# A minibinder for a FAS1-like dehydratase domain

The most distinctive residue of this site is a glycine in the middle of a β-strand, which leaves its backbone unusually open to a partner. It belongs to the FAS1-like dehydratase domain-containing protein of Bacillus vallismortis, the target for a 73-residue minibinder. Every structure and binding effect described here is a model prediction rather than an experimental finding.

Target sequence: MKLVPGMKTAPFCIEVTREAVKRFAKCVYFHNDTEDDTIVPPTLPITFWNEVKIDWLSKFSKPVIHGKQSFFYQQPILVGKVYTCTITLKKITEKQGKRGRMLILDHELEGRQGESLHFTSSTTLIVYP

Starting binder: MKKLDVPAKVTVEGNRLTIDIMENEENIDILAERLKEGEKAPLSVAEDKKGKKYEVLISRKNGISFLFVKPLN

Co-folded model of the target and the binder:
Amino acid sequence: MKLVPGMKTAPFCIEVTREAVKRFAKCVYFHNDTEDDTIVPPTLPITFWNEVKIDWLSKFSKPVIHGKQSFFYQQPILVGKVYTCTITLKKITEKQGKRGRMLILDHELEGRQGESLHFTSSTTLIVYP
Amino acid sequence: MKKLDVPAKVTVEGNRLTIDIMENEENIDILAERLKEGEKAPLSVAEDKKGKKYEVLISRKNGISFLFVKPLN
């Protein structure tokens, strides 16, 4: 598949359940001294990538590596809420690495409720074509 | 659990958290060569501007490697 900036997933829905948050928090050792089950680890949106097929990434036979991840919250993610998300390929940079040509793919994930943007996550992926 | 010795930066600025391991492209080559499917590996300990420390980890699942942090107190 040819890579073009502006490629975007169809919208996909993410339900944030107590069970999913607890499972993720255990995996990343997020310690919460309160009994408030609604507290969400700030890196949770990385798991949302598992809920969508990203056509422009599916053809790489070599590993896809996350080099940089940012999470920005205009409003917190809350347990029990459903967010409509999209992932957009924003920028393509080519570099020559030690093992050959590398593509650096900057993505943005947006999470919305209705028209309201609640959070974004920027993710830089490195692939070897 | 093996350790891959990849330097990382963690930045917390207001409501933005950033995890970055790509300052040296040789680190990406190390991960491509040494991280196997299904593995989770610590990379390094990083410190934000306020002195809070994080263990930075990478996990490979379904051909994709993703980063996460474990706060240290």

That glycine is G67, in the target strand running from V64 to Y73. The starting binder paired its second strand with one end of this stretch and its fifth with the other, while its first helix lay against target I65, I126 and Y128. Each design was made from the best one so far, the template, and compared with it.

## Along the target's central strand

Were the binder to take on F68→Y, the predicted result would be essentially no change in binding. The phenylalanine, in the fifth strand, had rested on target V28, and the tyrosine also reached target F24 and I46. The wider contact brought no evident benefit, and F68 stayed.

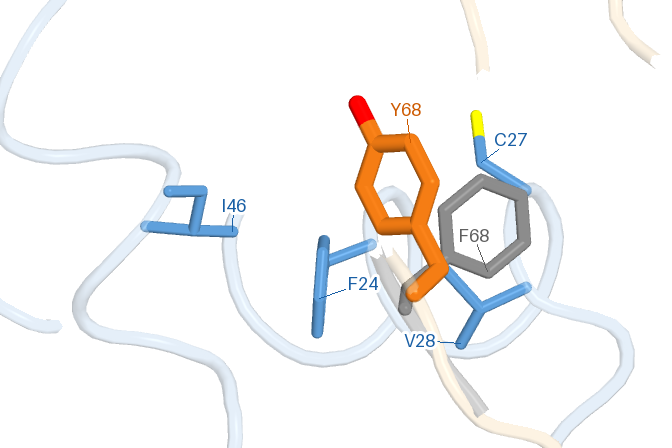
Binder F68→Y beside target F24, C27, V28 and I46, with the old side chain gray, the new one orange and the target's residues blue. In every panel, a dashed line is a polar contact in that particular model; the discussion ignores those that don't recur across predictions.

The M22→F swap was neutral for predicted affinity. In the loop before the helix, the methionine lay across target G67, I104, T124 and I126. The ring traded T124 for M102 and its backbone hydrogen-bonded to G67, but binder I28 lost touch with target M102 and Y128. Gains and losses may have cancelled.

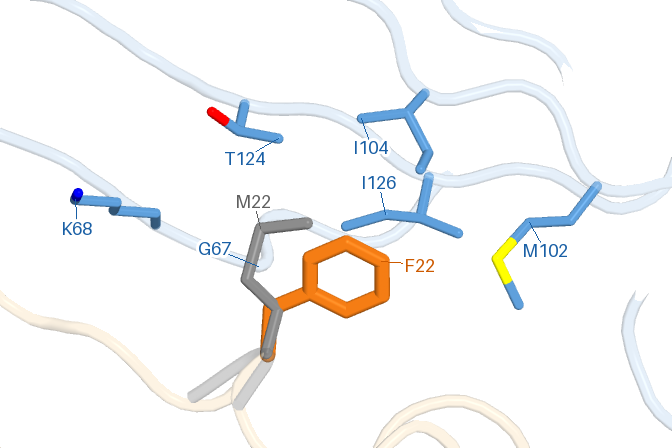
Binder M22→F with target G67, M102, I104, T124 and I126.

As for the N15→R variant, it bound about the same in the model. Both residues, in the loop before the second strand, packed against target F72 and Y73 and paired backbones with Y73. The side-chain hydrogen bond simply moved from the backbone of target Y73 to that of Q74.

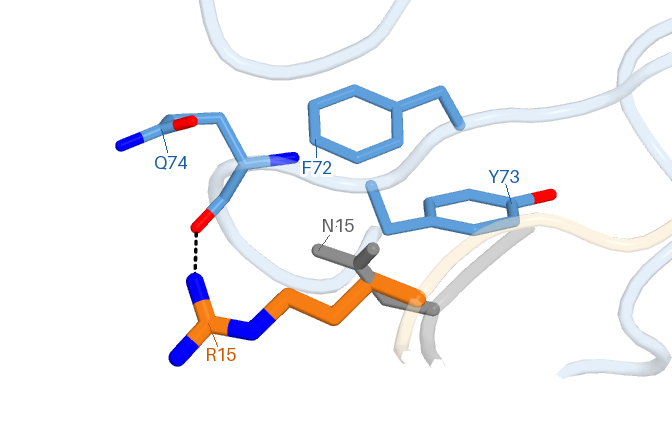
Binder N15→R with target F72, Y73 and Q74.

On G63→M, computed binding stayed put. This binder loop residue kept its backbone hydrogen bond to target V64, and the new side chain reached target S61 and K62. Elsewhere, binder M22 and F66 gained contacts while T18 and I28 lost some. The starting design remained the template.

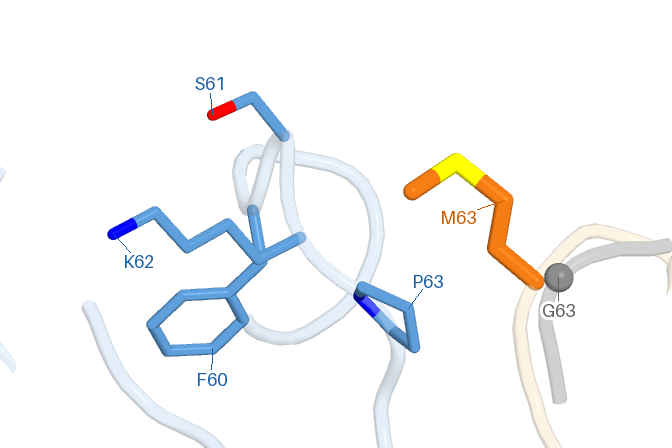
Binder G63→M with target F60, S61, K62 and P63.

## The helix and the fifth strand

With A32→F/V69→L in place, the target was predicted to be engaged better than by the template. In the helix, the alanine had touched only target Y128, whereas the phenylalanine settled among P63, I65, R99, I126, V127 and Y128. In the fifth strand, the valine had merely grazed target V28 and T43, and the leucine packed properly on T43.

Binder I28 gave up its contacts with target M102 and Y128. Burying a ring in a largely nonpolar hollow is an appealing explanation for the gain, but neither swap was tested alone, so the credit belongs to the pair. Both were carried forward.

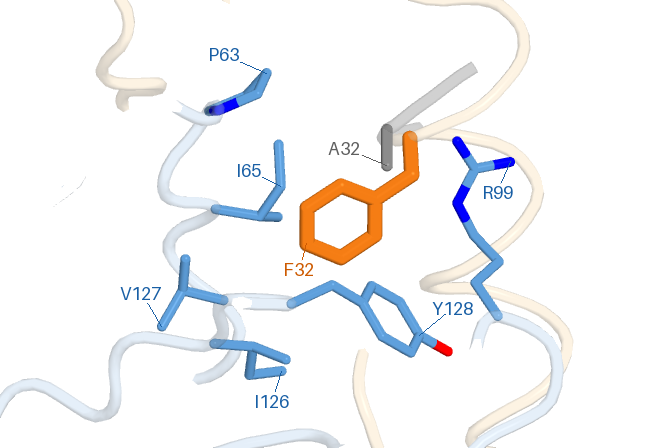
Binder A32→F with target P63, I65, R99, I126, V127 and Y128.

Introduced into this template, E33→W was a setback for predicted binding. The helix glutamate had by now only a glancing contact with target R99. The tryptophan packed against that arginine, but binder F32 lost its own contact with it, and binder M22 came off target K68. The bulky indole may have competed with its neighbour, and it also removed a negative charge from a basic loop.

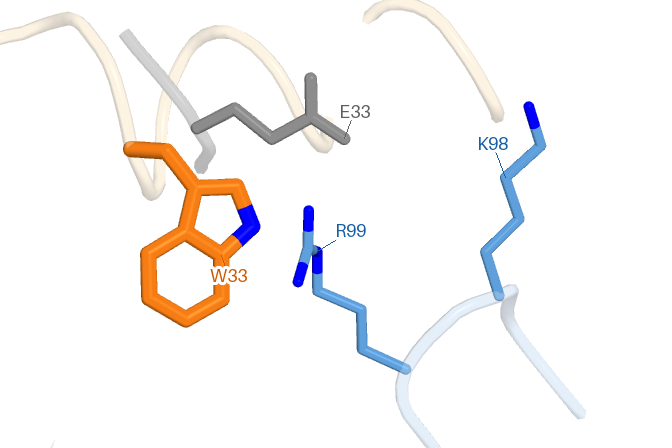
Binder E33→W with target K98 and R99.

Had the binder taken on F66→E, the expected result would have been much the same binding. This fifth-strand phenylalanine packed on target I46 and H66. The glutamate kept I46, let go of H66 and hydrogen-bonded to target N50, suggesting that the spot could accommodate a polar group.

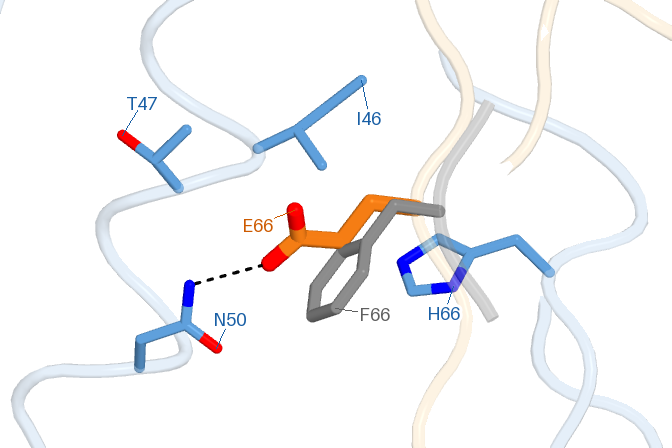
Binder F66→E with target I46, T47, N50 and H66.

The S65→L swap sharply reduced predicted affinity. The serine, also in the fifth strand, had hydrogen-bonded to the backbone of target V64 and H66, using its hydroxyl as well as its main chain. Leucine still touched target I65 but made none of those bonds, and binder F32 slipped off target I126 and V127. The larger side chain probably prised the strands apart.

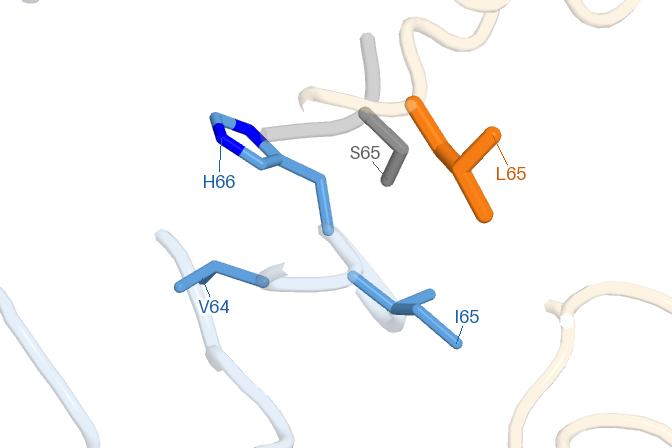
Binder S65→L with target V64, I65 and H66.

The F66→L variant, for its part, bound about as well as the template in the model. Leucine held on to target I46 and lost H66 without adding a polar contact. The aromatic ring therefore seemed dispensable.

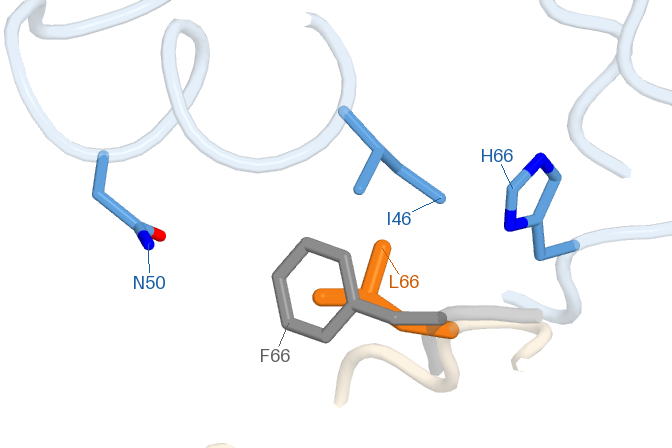
Binder F66→L with target I46, N50 and H66.

For F66→R, computed binding went up. Arginine retained the packing on target I46, dropped H66 and hydrogen-bonded to target N50. Its long stem and polar tip suit such a mixed surface, but glutamate had made the same contacts with no gain, so contacts alone did not explain the difference. R66 joined the template.

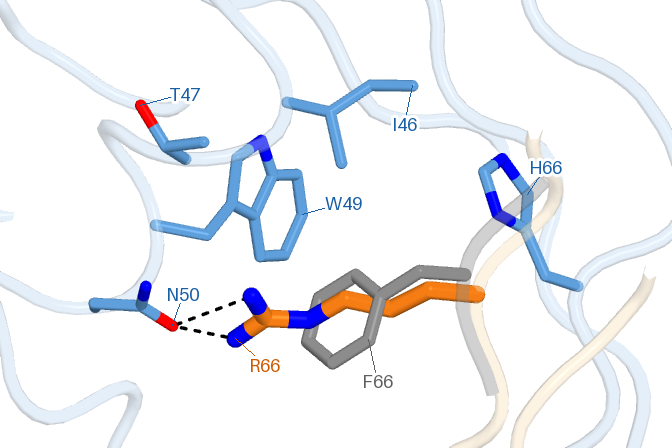
Binder F66→R with target I46, T47, W49, N50 and H66.

## Around the start of the helix

With M22→L/K70→M in place, the modelled binder engaged the target far less well than the template did. Leucine kept target G67, K68, T124 and I126 but fell short of I104, and binder I28 lost target I65. In the fifth strand, methionine added target V28 to the Y29 contact that the lysine had made.

Both methionine and phenylalanine at binder position 22 had reached I104, so lost reach is a plausible cause. Removal of the lysine could equally have been responsible, and this design could not separate the two.

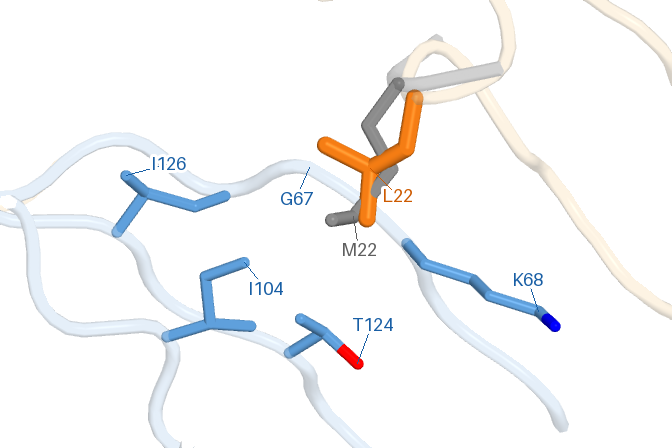
Binder M22→L with target G67, K68, I104, T124 and I126.

Introduced into the helix, E26→D was a neutral change for predicted binding. The glutamate had hardly met target K98, while the aspartate formed a salt bridge with it. Such pairs on a flexible loop often gain little over contact with water, which may have been the case here.

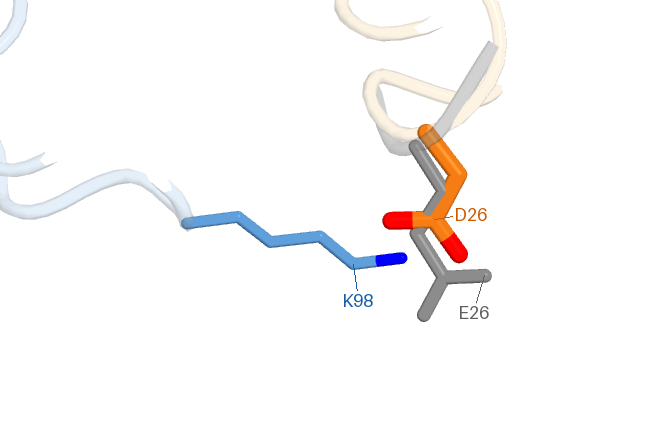
Binder E26→D with target K98.

Were L31→R made in the binder, the predicted result would be a large loss of binding. The helix leucine had packed against target I65. With arginine, the model could not place the binder reliably, so there were no new contacts to interpret. A charge forced against that nonpolar side chain is a reasonable guess at the cause.

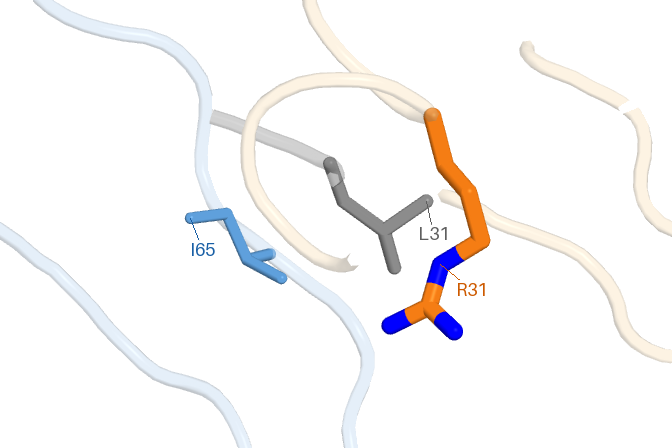
Binder L31→R with target I65.

The D29→E swap left predicted affinity about where it was. The helix aspartate touched target K98 and hydrogen-bonded to Y128. Glutamate did both, and added packing on Y128 and a salt bridge to target R99. Once again, an extra ion pair with this loop made no clear difference.

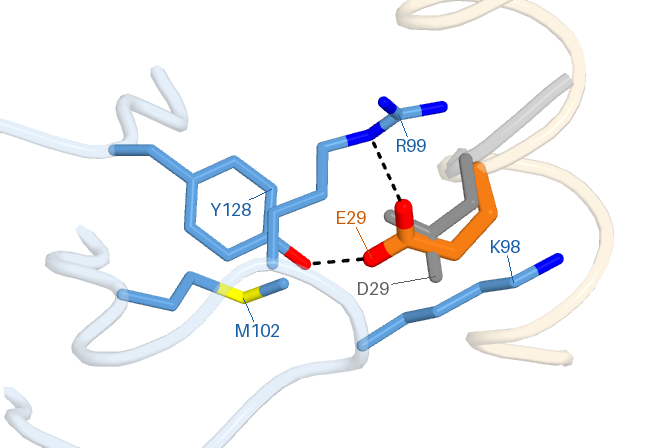
Binder D29→E with target K98, R99, M102 and Y128.

## The fifth and second strands

As for the L67→V variant, it bound far worse in the model. In the fifth strand, leucine and valine alike packed on target H66 and hydrogen-bonded to it through the binder backbone, and binder M22 even gained a backbone bond to target G67. The contacts did not account for the loss. The shorter, β-branched side chain may have disturbed the binder's own packing.

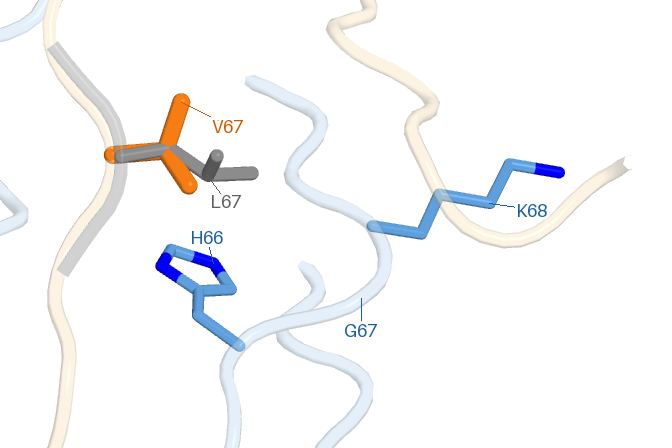
Binder L67→V with target H66, G67 and K68.

On P71→E, computed binding rose. At the end of the fifth strand, the proline had only brushed target V28 and Y29. Glutamate made a backbone hydrogen bond with V28 and packed against target F30. Proline has no amide hydrogen to donate, so the gain may have owed more to freeing the backbone than to adding a charge. E71 was carried into the template.

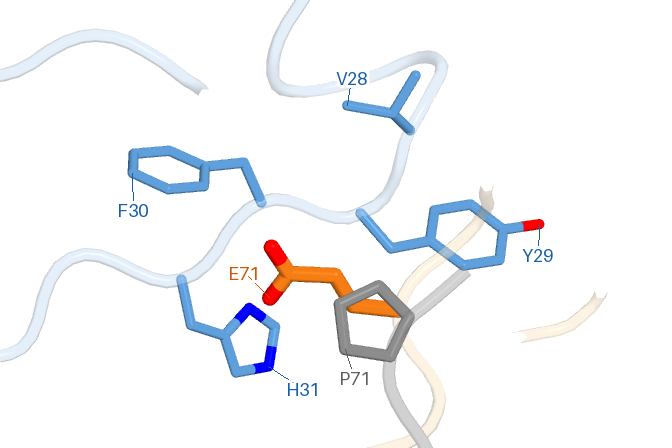
Binder P71→E with target V28, Y29, F30 and H31.

With R16→H/S65→A in place, the target was predicted to be held less well than by the template. In the second strand, histidine packed on target F72 just as arginine had. Alanine paired backbones with target V64 and H66 and still touched I65, but lacked the serine hydroxyl that had bonded to that backbone.

Binder D20 also lost its salt bridge to target K68, though binder E25 gained one to target K95. The missing hydroxyl would fit the earlier leucine result, but the histidine may have contributed too.

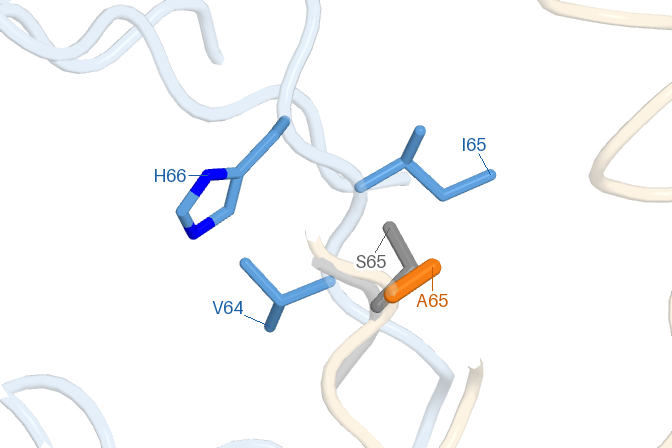
Binder S65→A with target V64, I65 and H66.

Introduced into the second strand, L17→E was a severe setback for predicted binding. The leucine had nestled against target P42, T43 and F71. Glutamate preserved the backbone bond to F71 and the P42 contact, but lost the packing on T43 and F71. Putting a carboxylate into that mostly nonpolar recess was probably costly.

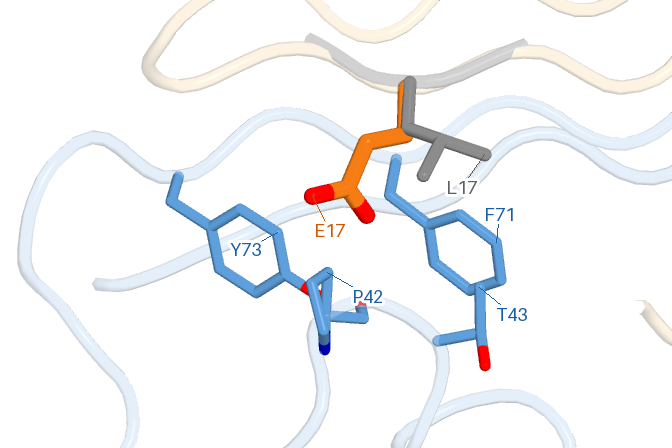
Binder L17→E with target P42, T43, F71 and Y73.

## What the target wants from a binder

The best design carried A32→F/F66→R/V69→L/P71→E. It was predicted to bind far better than the starting design, with a confidently modelled interface.

Final binder: MKKLDVPAKVTVEGNRLTIDIMENEENIDILFERLKEGEKAPLSVAEDKKGKKYEVLISRKNGISRLFLKELN

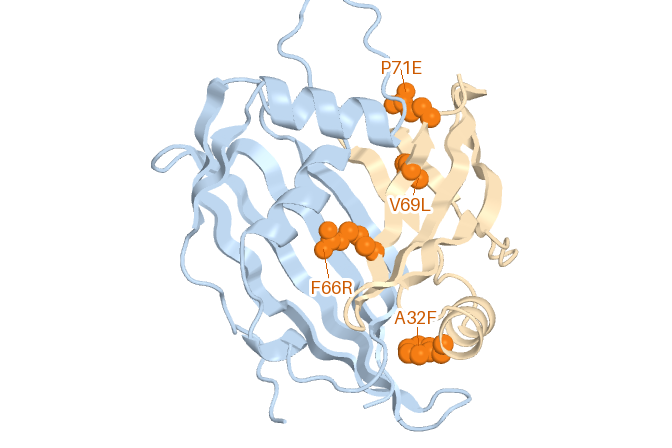
The final complex, with the target pale blue, the binder pale orange and the side chains that differ from the start as orange spheres.

The predictions favor a binder built on backbone pairing with the target's V64–Y73 strand, through binder N15, L17, I19 and I21 at one end and G63 and S65 at the other. They prefer a small side chain at binder position 65, with serine the best tried. At binder position 71 they favor a backbone able to bond to target V28, as glutamate's did.

Around that framework, they favor nonpolar packing: binder L17 against target P42, T43 and F71, binder L31 against target I65, and leucine at binder position 67. Binder F32, in the hollow by target I126 and Y128, and binder L69, on target T43, were favored as a pair. Binder position 22 accepted methionine or phenylalanine, both reaching target I104. Position 66 was tolerant, but did best with arginine spanning target I46 and N50.

The predictions argue against a charge at binder position 17 or 31, bulk at 65, valine at 67 and tryptophan at 33, and against the combinations M22→L/K70→M and R16→H/S65→A. They offer little reward for extra salt bridges to target K98 and R99, or for the larger side chains tried at binder positions 15, 63 and 68.